Researcher: The target is a KTSC domain protein from Ravarandavirus: MSNSTFTAAFVTSSAIEFIAFNSNTGVLRVMFTSGVMYDYSGCTMSDFENLAAAESVGCEFQWIRNTCNYLRVEAAQAARFLTALARARTSGFISVEA

The starting design is an 82-residue minibinder: GARGEEVLLDYSGYSEETQAVALRFFMRELPGIIFTLDEGPDDRARVSFPASLSRRDRERLRRAHERFLEEVLPELEAAEAQ

Backbone model:
């Protein structure tokens, strides 16, 4: 049984804090600055990439909100996701030396 | 070879709290950078950045790392030493 893997990014937006896409399910998870999360189904990796690179994340997101089915992520599930993210660790980076 | 253009950040030798602080610092200081987030069985996510980061994004990451080392990490280490 595989673990859940997301391709993710924090974004600069007045409404959206974080976006995460699960390529196995086609679900785009969006965390709003309020802390509420929604799952948008039927999305593609291109939908995620366009949103992450958008000049206006809010404008790009309107298309997704208006065309994709969605469900609010239940509070317990959102809390577990946020806890896992808050306790996340990195695989590593190398500091540049001259 | 590559004169340190690779970016590798490894805090595995630090406390879990320090690792969590470091990760949150980088994630919030680098909006728009795409990363992989794996949910593990230990209620902890793992984050990795793609090796194919552009030179600009690698530079953003390196500068954020330098800021973390200069401004954030000393405060954490001082607090843990108390």

Where do they meet?

Modeller: Every structure and effect here is computed rather than measured, with outcomes resting on how a prediction rates the interface. The binder's second strand pairs with the target's backbone at Ser4, Phe6 and Ala8, while its first and third strands engage target residues Arg89 to Ile94. Binder side chains also cover a hydrophobic surface that includes target Phe10, Phe81, Ala84 and Leu85.

Researcher: What does Ala45→Val/Leu61→Val do to the binder?

Modeller: It ranks far worse, with no reliable placement on the target. Third-strand Ala45 normally fits against target Ala84 and Ala88, while Leu61, in the second helix, only grazes target Phe93. A branched valine may crowd position 45, but the two mutations aren't separated.

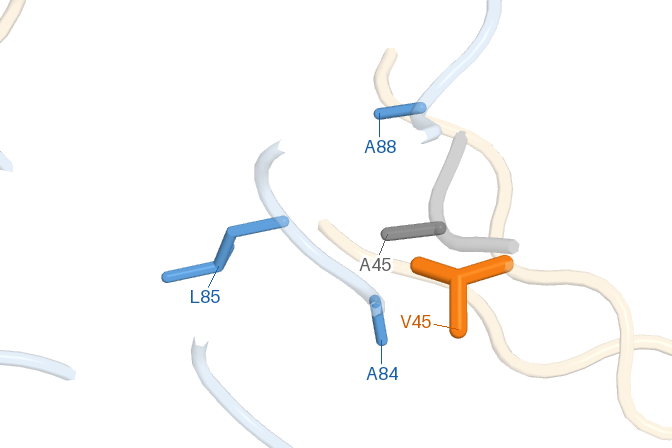
Ala45→Val is shown with the old side chain gray, the new one orange, and target Ala84, Leu85 and Ala88 blue. In every panel, a dashed line is a polar contact in that particular model; the text follows the consensus of the predictions, so the two can differ.

Researcher: And Leu8→Asp/Arg24→Tyr/Ala45→Leu?

Modeller: That ranks about the same, so the starting design remains the current lead. Binder Leu45 reaches target Leu85 but gives up a backbone hydrogen bond to target Ala84. First-strand Asp8 loses the backbone bond to target Ile94, and position 24, in the first helix, stays peripheral. Gains and losses may cancel.

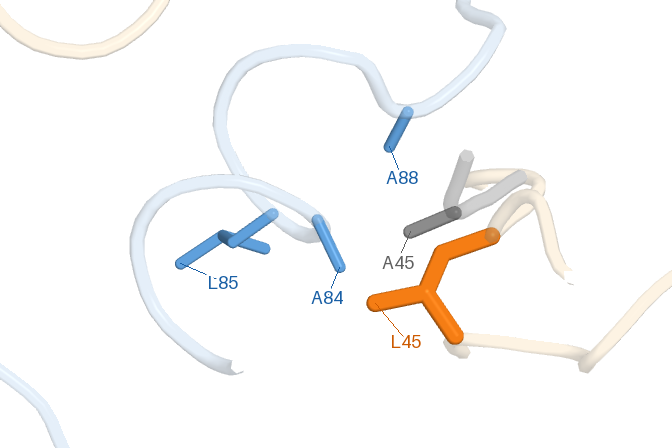
Ala45→Leu is shown beside target Ala84, Leu85 and Ala88.

Researcher: How does Glu39→Gln/Phe49→Tyr fare?

Modeller: It ranks better and becomes the current lead. Second-strand Gln39 drops a negative charge while keeping the backbone bond to target Ser4. Third-strand Tyr49 rests on target Thr90, whereas phenylalanine only brushed target Phe93. Binder Leu8 and Leu9 also engage Thr90, so a closer fit there may explain the gain, though neither mutation is tested alone.

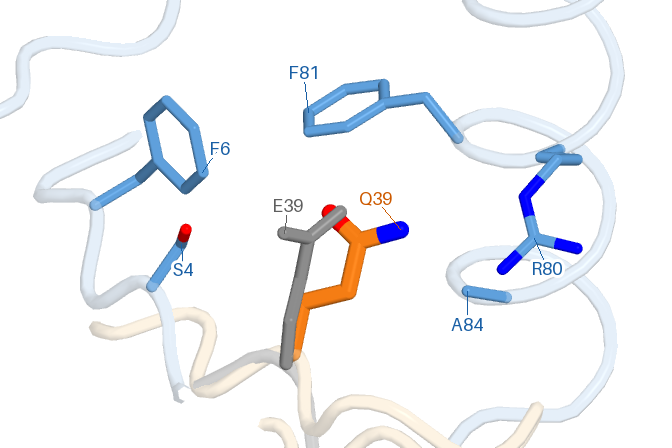
Glu39→Gln appears with target Ser4, Phe6 and Phe81.

Researcher: What about His65→Ile/Arg67→Glu, in the second helix?

Modeller: A much weaker binder is expected, and no dependable complex emerges. In the current lead, His65 hardly meets target Thr90 and Arg67 has no lasting contact, so the contacts don't explain this.

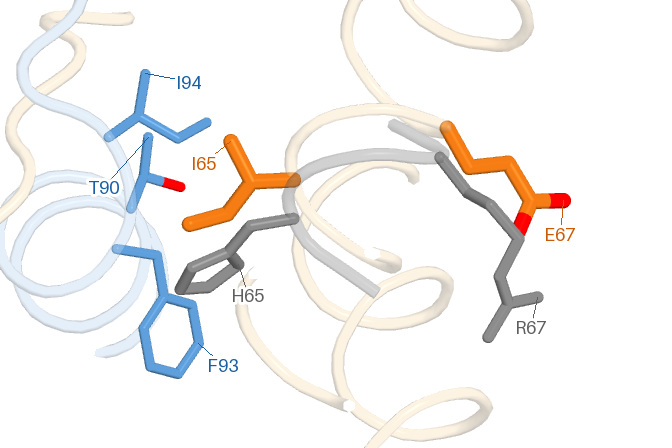
His65→Ile/Arg67→Glu is drawn with target Thr90, Phe93 and Ile94.

Researcher: And Glu16→Trp/Leu23→Phe, in the first helix?

Modeller: This step ranks far worse, leaving the binder's position uncertain. Its Glu16 makes no stable contact, but Leu23 nestles among target Phe10, Leu85 and Ala86. A rigid aromatic ring may be too bulky there, although tryptophan could also contribute.

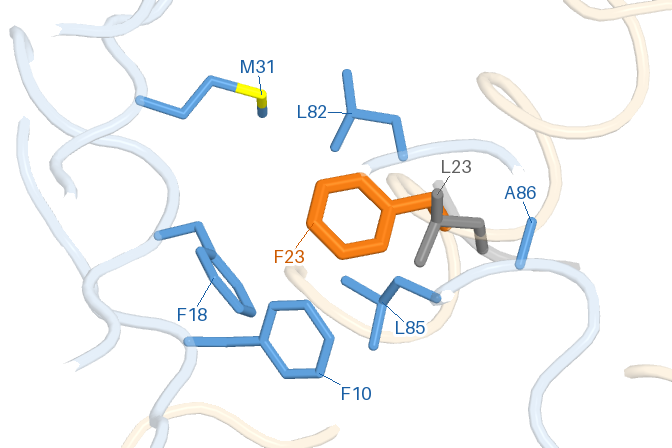
Leu23→Phe is shown among target Phe10, Leu85 and Ala86.

Researcher: What follows from Val47→Asn/Ser48→Asn, in the third strand?

Modeller: It ranks far worse and cannot be placed with confidence. Binder Val47 lies against target Thr90 and forms backbone bonds to target Arg89 and Ser91, while binder Ser48 is marginal. Asparagine favors strands much less than valine does, so the pairing may suffer.

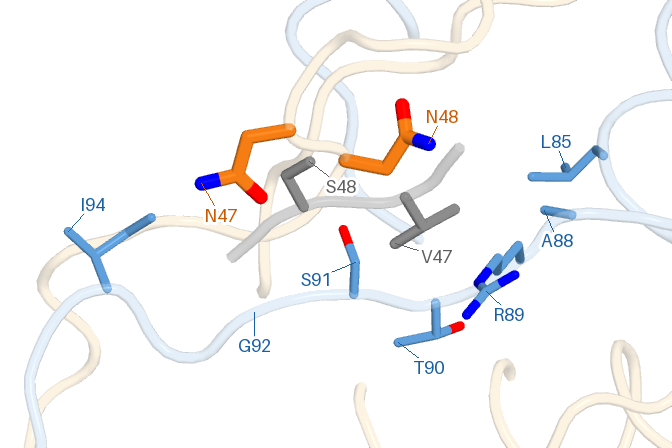
Val47→Asn/Ser48→Asn is laid onto the earlier pose beside target Arg89, Thr90 and Ser91.

Researcher: How about Tyr49→Arg/Ala51→Val?

Modeller: The prediction is a far weaker binder, without a settled arrangement. Binder Tyr49 had covered target Thr90, and Ala51, in the following loop, touched target Ile94. Either added charge or added bulk could disturb that fit.

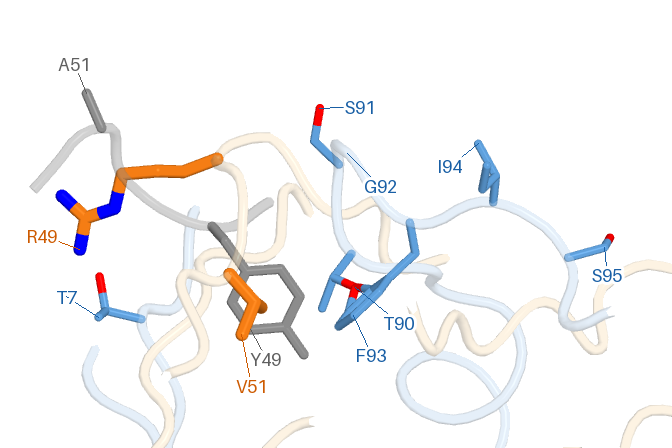
Tyr49→Arg/Ala51→Val appears with target Thr90, Phe93 and Ile94.

Researcher: What happens with Leu8→Ala/Ala45→Leu/Ala51→Tyr?

Modeller: It ranks far worse. Binder Ala8 no longer reaches target Thr90 and Ser91, and Tyr51 leaves target Ile94. Binder Leu45 adds contact with target Phe81 and Leu85, but both it and Val47 lose backbone bonds to target Arg89. Extra hydrophobic contact apparently doesn't compensate.

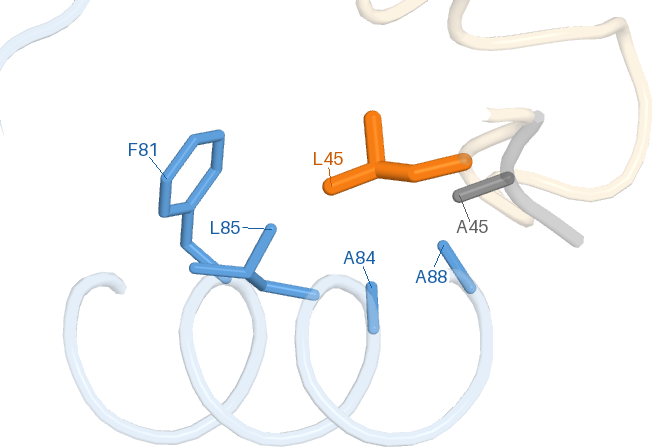
Ala45→Leu is drawn against target Phe81, Ala84, Leu85 and Ala88.

Researcher: And Asp38→Glu/Arg44→Glu/His65→Ile?

Modeller: This is expected to be a stronger binder, and all three mutations carry forward. Their own contacts don't explain it: second-strand Glu38 loses aspartate's hydrogen bond to target Thr5, while third-strand Glu44 and helical Ile65 make no steady contact. Elsewhere, binder Glu5 and Leu8 gain contact with target Gly92, and Val7 with target Arg89. Since Ile65 is tolerated here, Arg67→Glu becomes the likelier cause of the earlier drop.

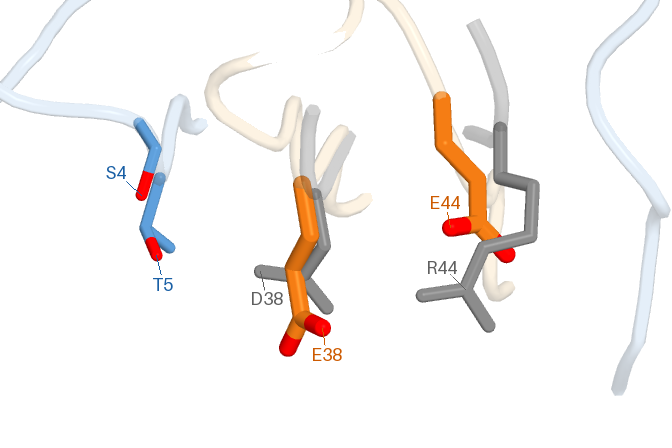
Asp38→Glu/Arg44→Glu is shown with target Ser4 and Thr5.

Researcher: Where does Leu8→Thr/Phe26→Ile/Asp43→Leu land?

Modeller: It ranks far worse, and the binder shifts. Its Leu8 had bonded to the backbone of target Thr90 and lain along the neighboring residues; the smaller threonine meets target Ser95 instead. Third-strand Leu43 still touches target Arg80 but cannot keep aspartate's salt bridge. First-helix position 26 moves from skimming target Phe10 to contacting target Phe93. Any of these could contribute.

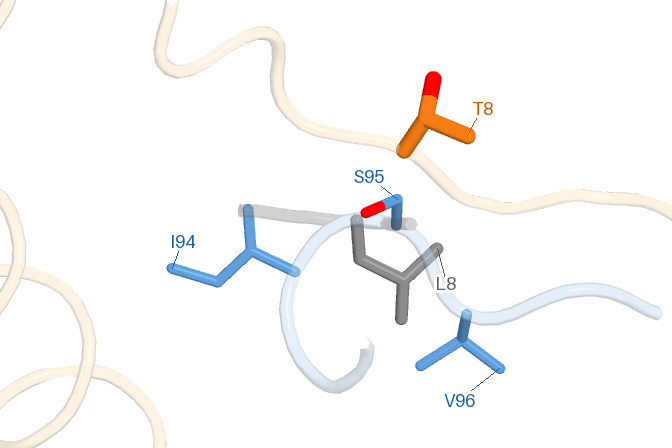
Leu8→Thr appears near target Ile94, Ser95 and Val96, with the old binder laid onto the new pose.

Researcher: What about Phe35→Ala/Asp43→Gly?

Modeller: Much weaker binding is predicted, with no trustworthy complex. Second-strand Phe35 had spread over target Ala8, Ala9 and Phe10, and binder Asp43 paired with target Arg80. Removing both ring and charge probably strips away useful support.

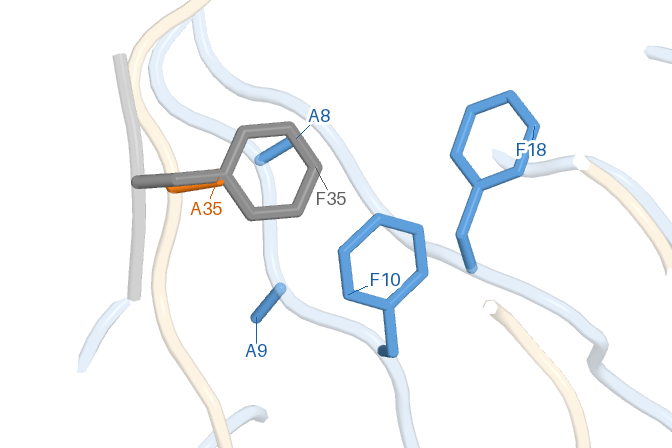
Phe35→Ala is drawn beside target Ala8, Ala9, Phe10 and Phe18.

Researcher: And Glu6→Arg/Leu8→Ile/Leu23→Met?

Modeller: That ranks far worse. Binder Met23 keeps most of leucine's contacts, but in the first strand Arg6 loses the backbone bond to target Gly92, and Ile8 loses the one to target Thr90, touching target Phe93 instead. Disrupted strand pairing seems the likelier cause.

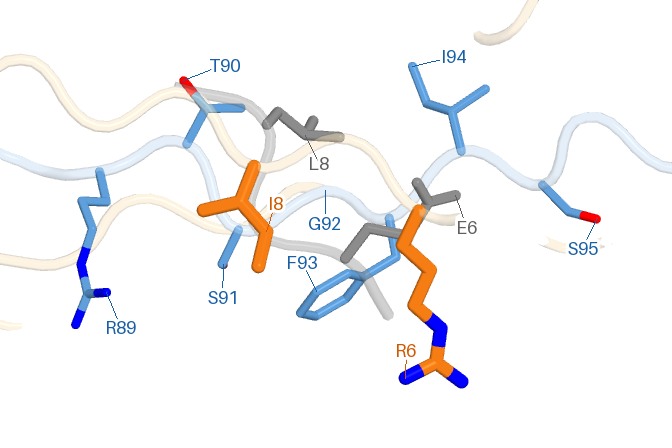
Glu6→Arg/Leu8→Ile is shown along target Arg89 through Ser95.

Researcher: How does Gly4→Met/Pro31→Phe/Pro50→Tyr do?

Modeller: It ranks far worse, with the docking unresolved. All three lie in binder loops: Pro31 contacts target Val11, while Gly4 and Pro50 graze target Phe93. Glycine and proline often shape turns, so replacing them may distort the binder.

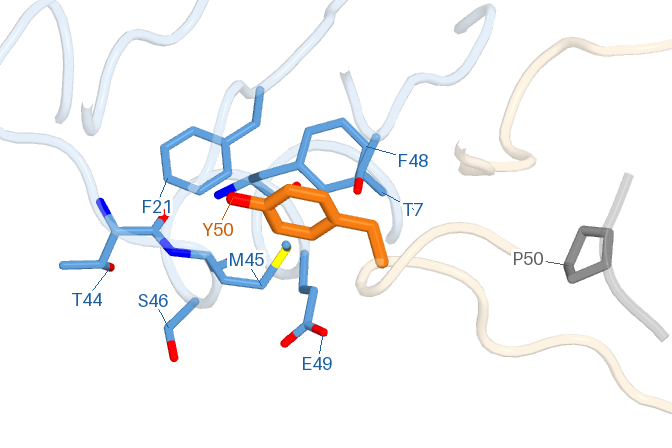
Pro50→Tyr is laid onto the earlier pose, with target Phe21, Met45 and Phe48 among the residues drawn.

Researcher: What comes of Gly4→Asp/Gln19→Asp?

Modeller: A far weaker binder is expected, again without a reliable placement. First-helix Gln19 had leaned on target Ala86 and Arg87. Aspartate might seem suited to an arginine, but it is shorter and less favorable in helices. Losing the loop glycine may matter too.

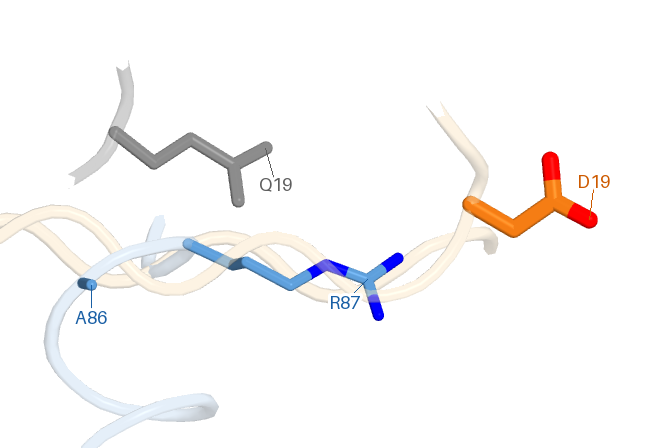
Gln19→Asp is laid onto the earlier pose beside target Ala86 and Arg87.

Researcher: And Glu5→Gly/Ala51→Met/Ile65→Val?

Modeller: This step ranks far worse. Binder Met51 gains a backbone bond to target Ile94, and position 65 stays clear of the target. However, loop residue Glu5 had hydrogen-bonded to target Ser91 and lain against target Gly92 and Phe93. Glycine keeps little of that, which may outweigh the gain.

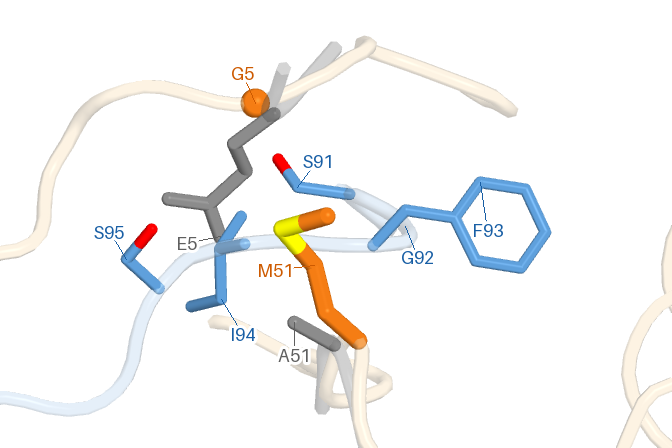
Glu5→Gly/Ala51→Met appears along target Ser91 through Ser95.

Researcher: What about Tyr14→Lys/Leu37→Met?

Modeller: It ranks better and takes over as the current lead. Second-strand Met37 keeps the backbone bond to target Phe6 and contact with target Phe81 and Leu85, while its packing shifts from target Phe6 to Ala84. Binder Phe35 now reaches target Leu85 too. Flexible methionine may suit this hydrophobic surface, though loop position 14, without steady contact before or after, could help indirectly.

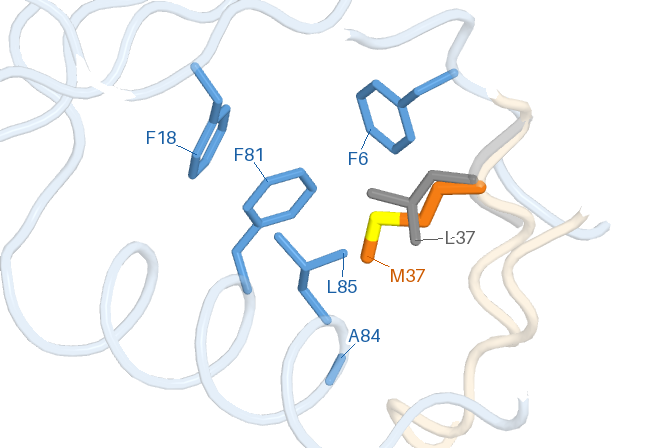
Leu37→Met is shown among target Phe6, Phe81, Ala84 and Leu85.

Researcher: How does Gln19→Asp/Gly40→Phe/Val47→Leu compare?

Modeller: It ranks far worse. Second-strand Phe40 settles against target Asn3, and binder Leu47 reaches target Leu85 but loses the backbone bonds to target Arg89 and Ser91. Binder Asp19 also loses contact with target Arg87. Once more, added packing seems a poor trade for strand pairing.

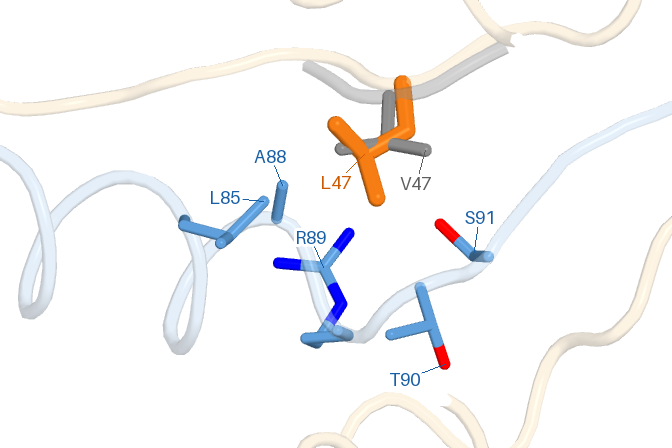
Val47→Leu is drawn with target Leu85 and Ala88 through Ser91.

Researcher: Which design is best overall?

Modeller: The one carrying Tyr14→Lys/Leu37→Met/Asp38→Glu/Glu39→Gln/Arg44→Glu/Phe49→Tyr/His65→Ile. It ranks far better than the start, and its interface is confidently predicted.

Its sequence is: GARGEEVLLDYSGKSEETQAVALRFFMRELPGIIFTMEQGPDDEARVSYPASLSRRDRERLRRAIERFLEEVLPELEAAEAQ

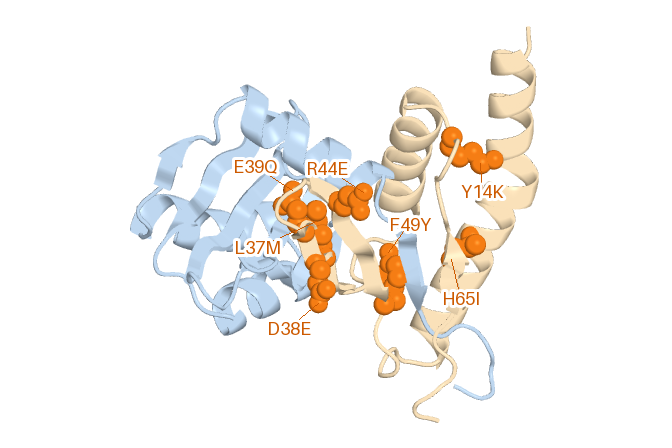
The final complex shows the target pale blue, the binder pale orange, and side chains changed from the start as orange spheres.

Researcher: So what does this target want from a binder?

Modeller: The predictions favor backbone pairing along two target stretches. Binder positions 32, 35, 37 and 39 follow target Ser4 to Phe10, while positions 6, 8, 9, 47 and 49 engage target Arg89 to Gly92. Around target Thr90, they favor leucine at binder position 8, strand-forming valine at 47 and tyrosine at 49. Over target Phe10, Phe81 and Leu85, they favor fitted hydrophobic side chains: leucine at 23, an aromatic ring at 35 and flexible methionine at 37, with a small alanine nearby at 45. Binder Glu5, Gln19 and Asp43 supply polar side chains at the edges.

The predictions disfavor bulk that costs backbone bonds, trimming side chains that cover the target, and replacing loop glycines and prolines. Because the mutations come in groups, each single-position preference remains an inference.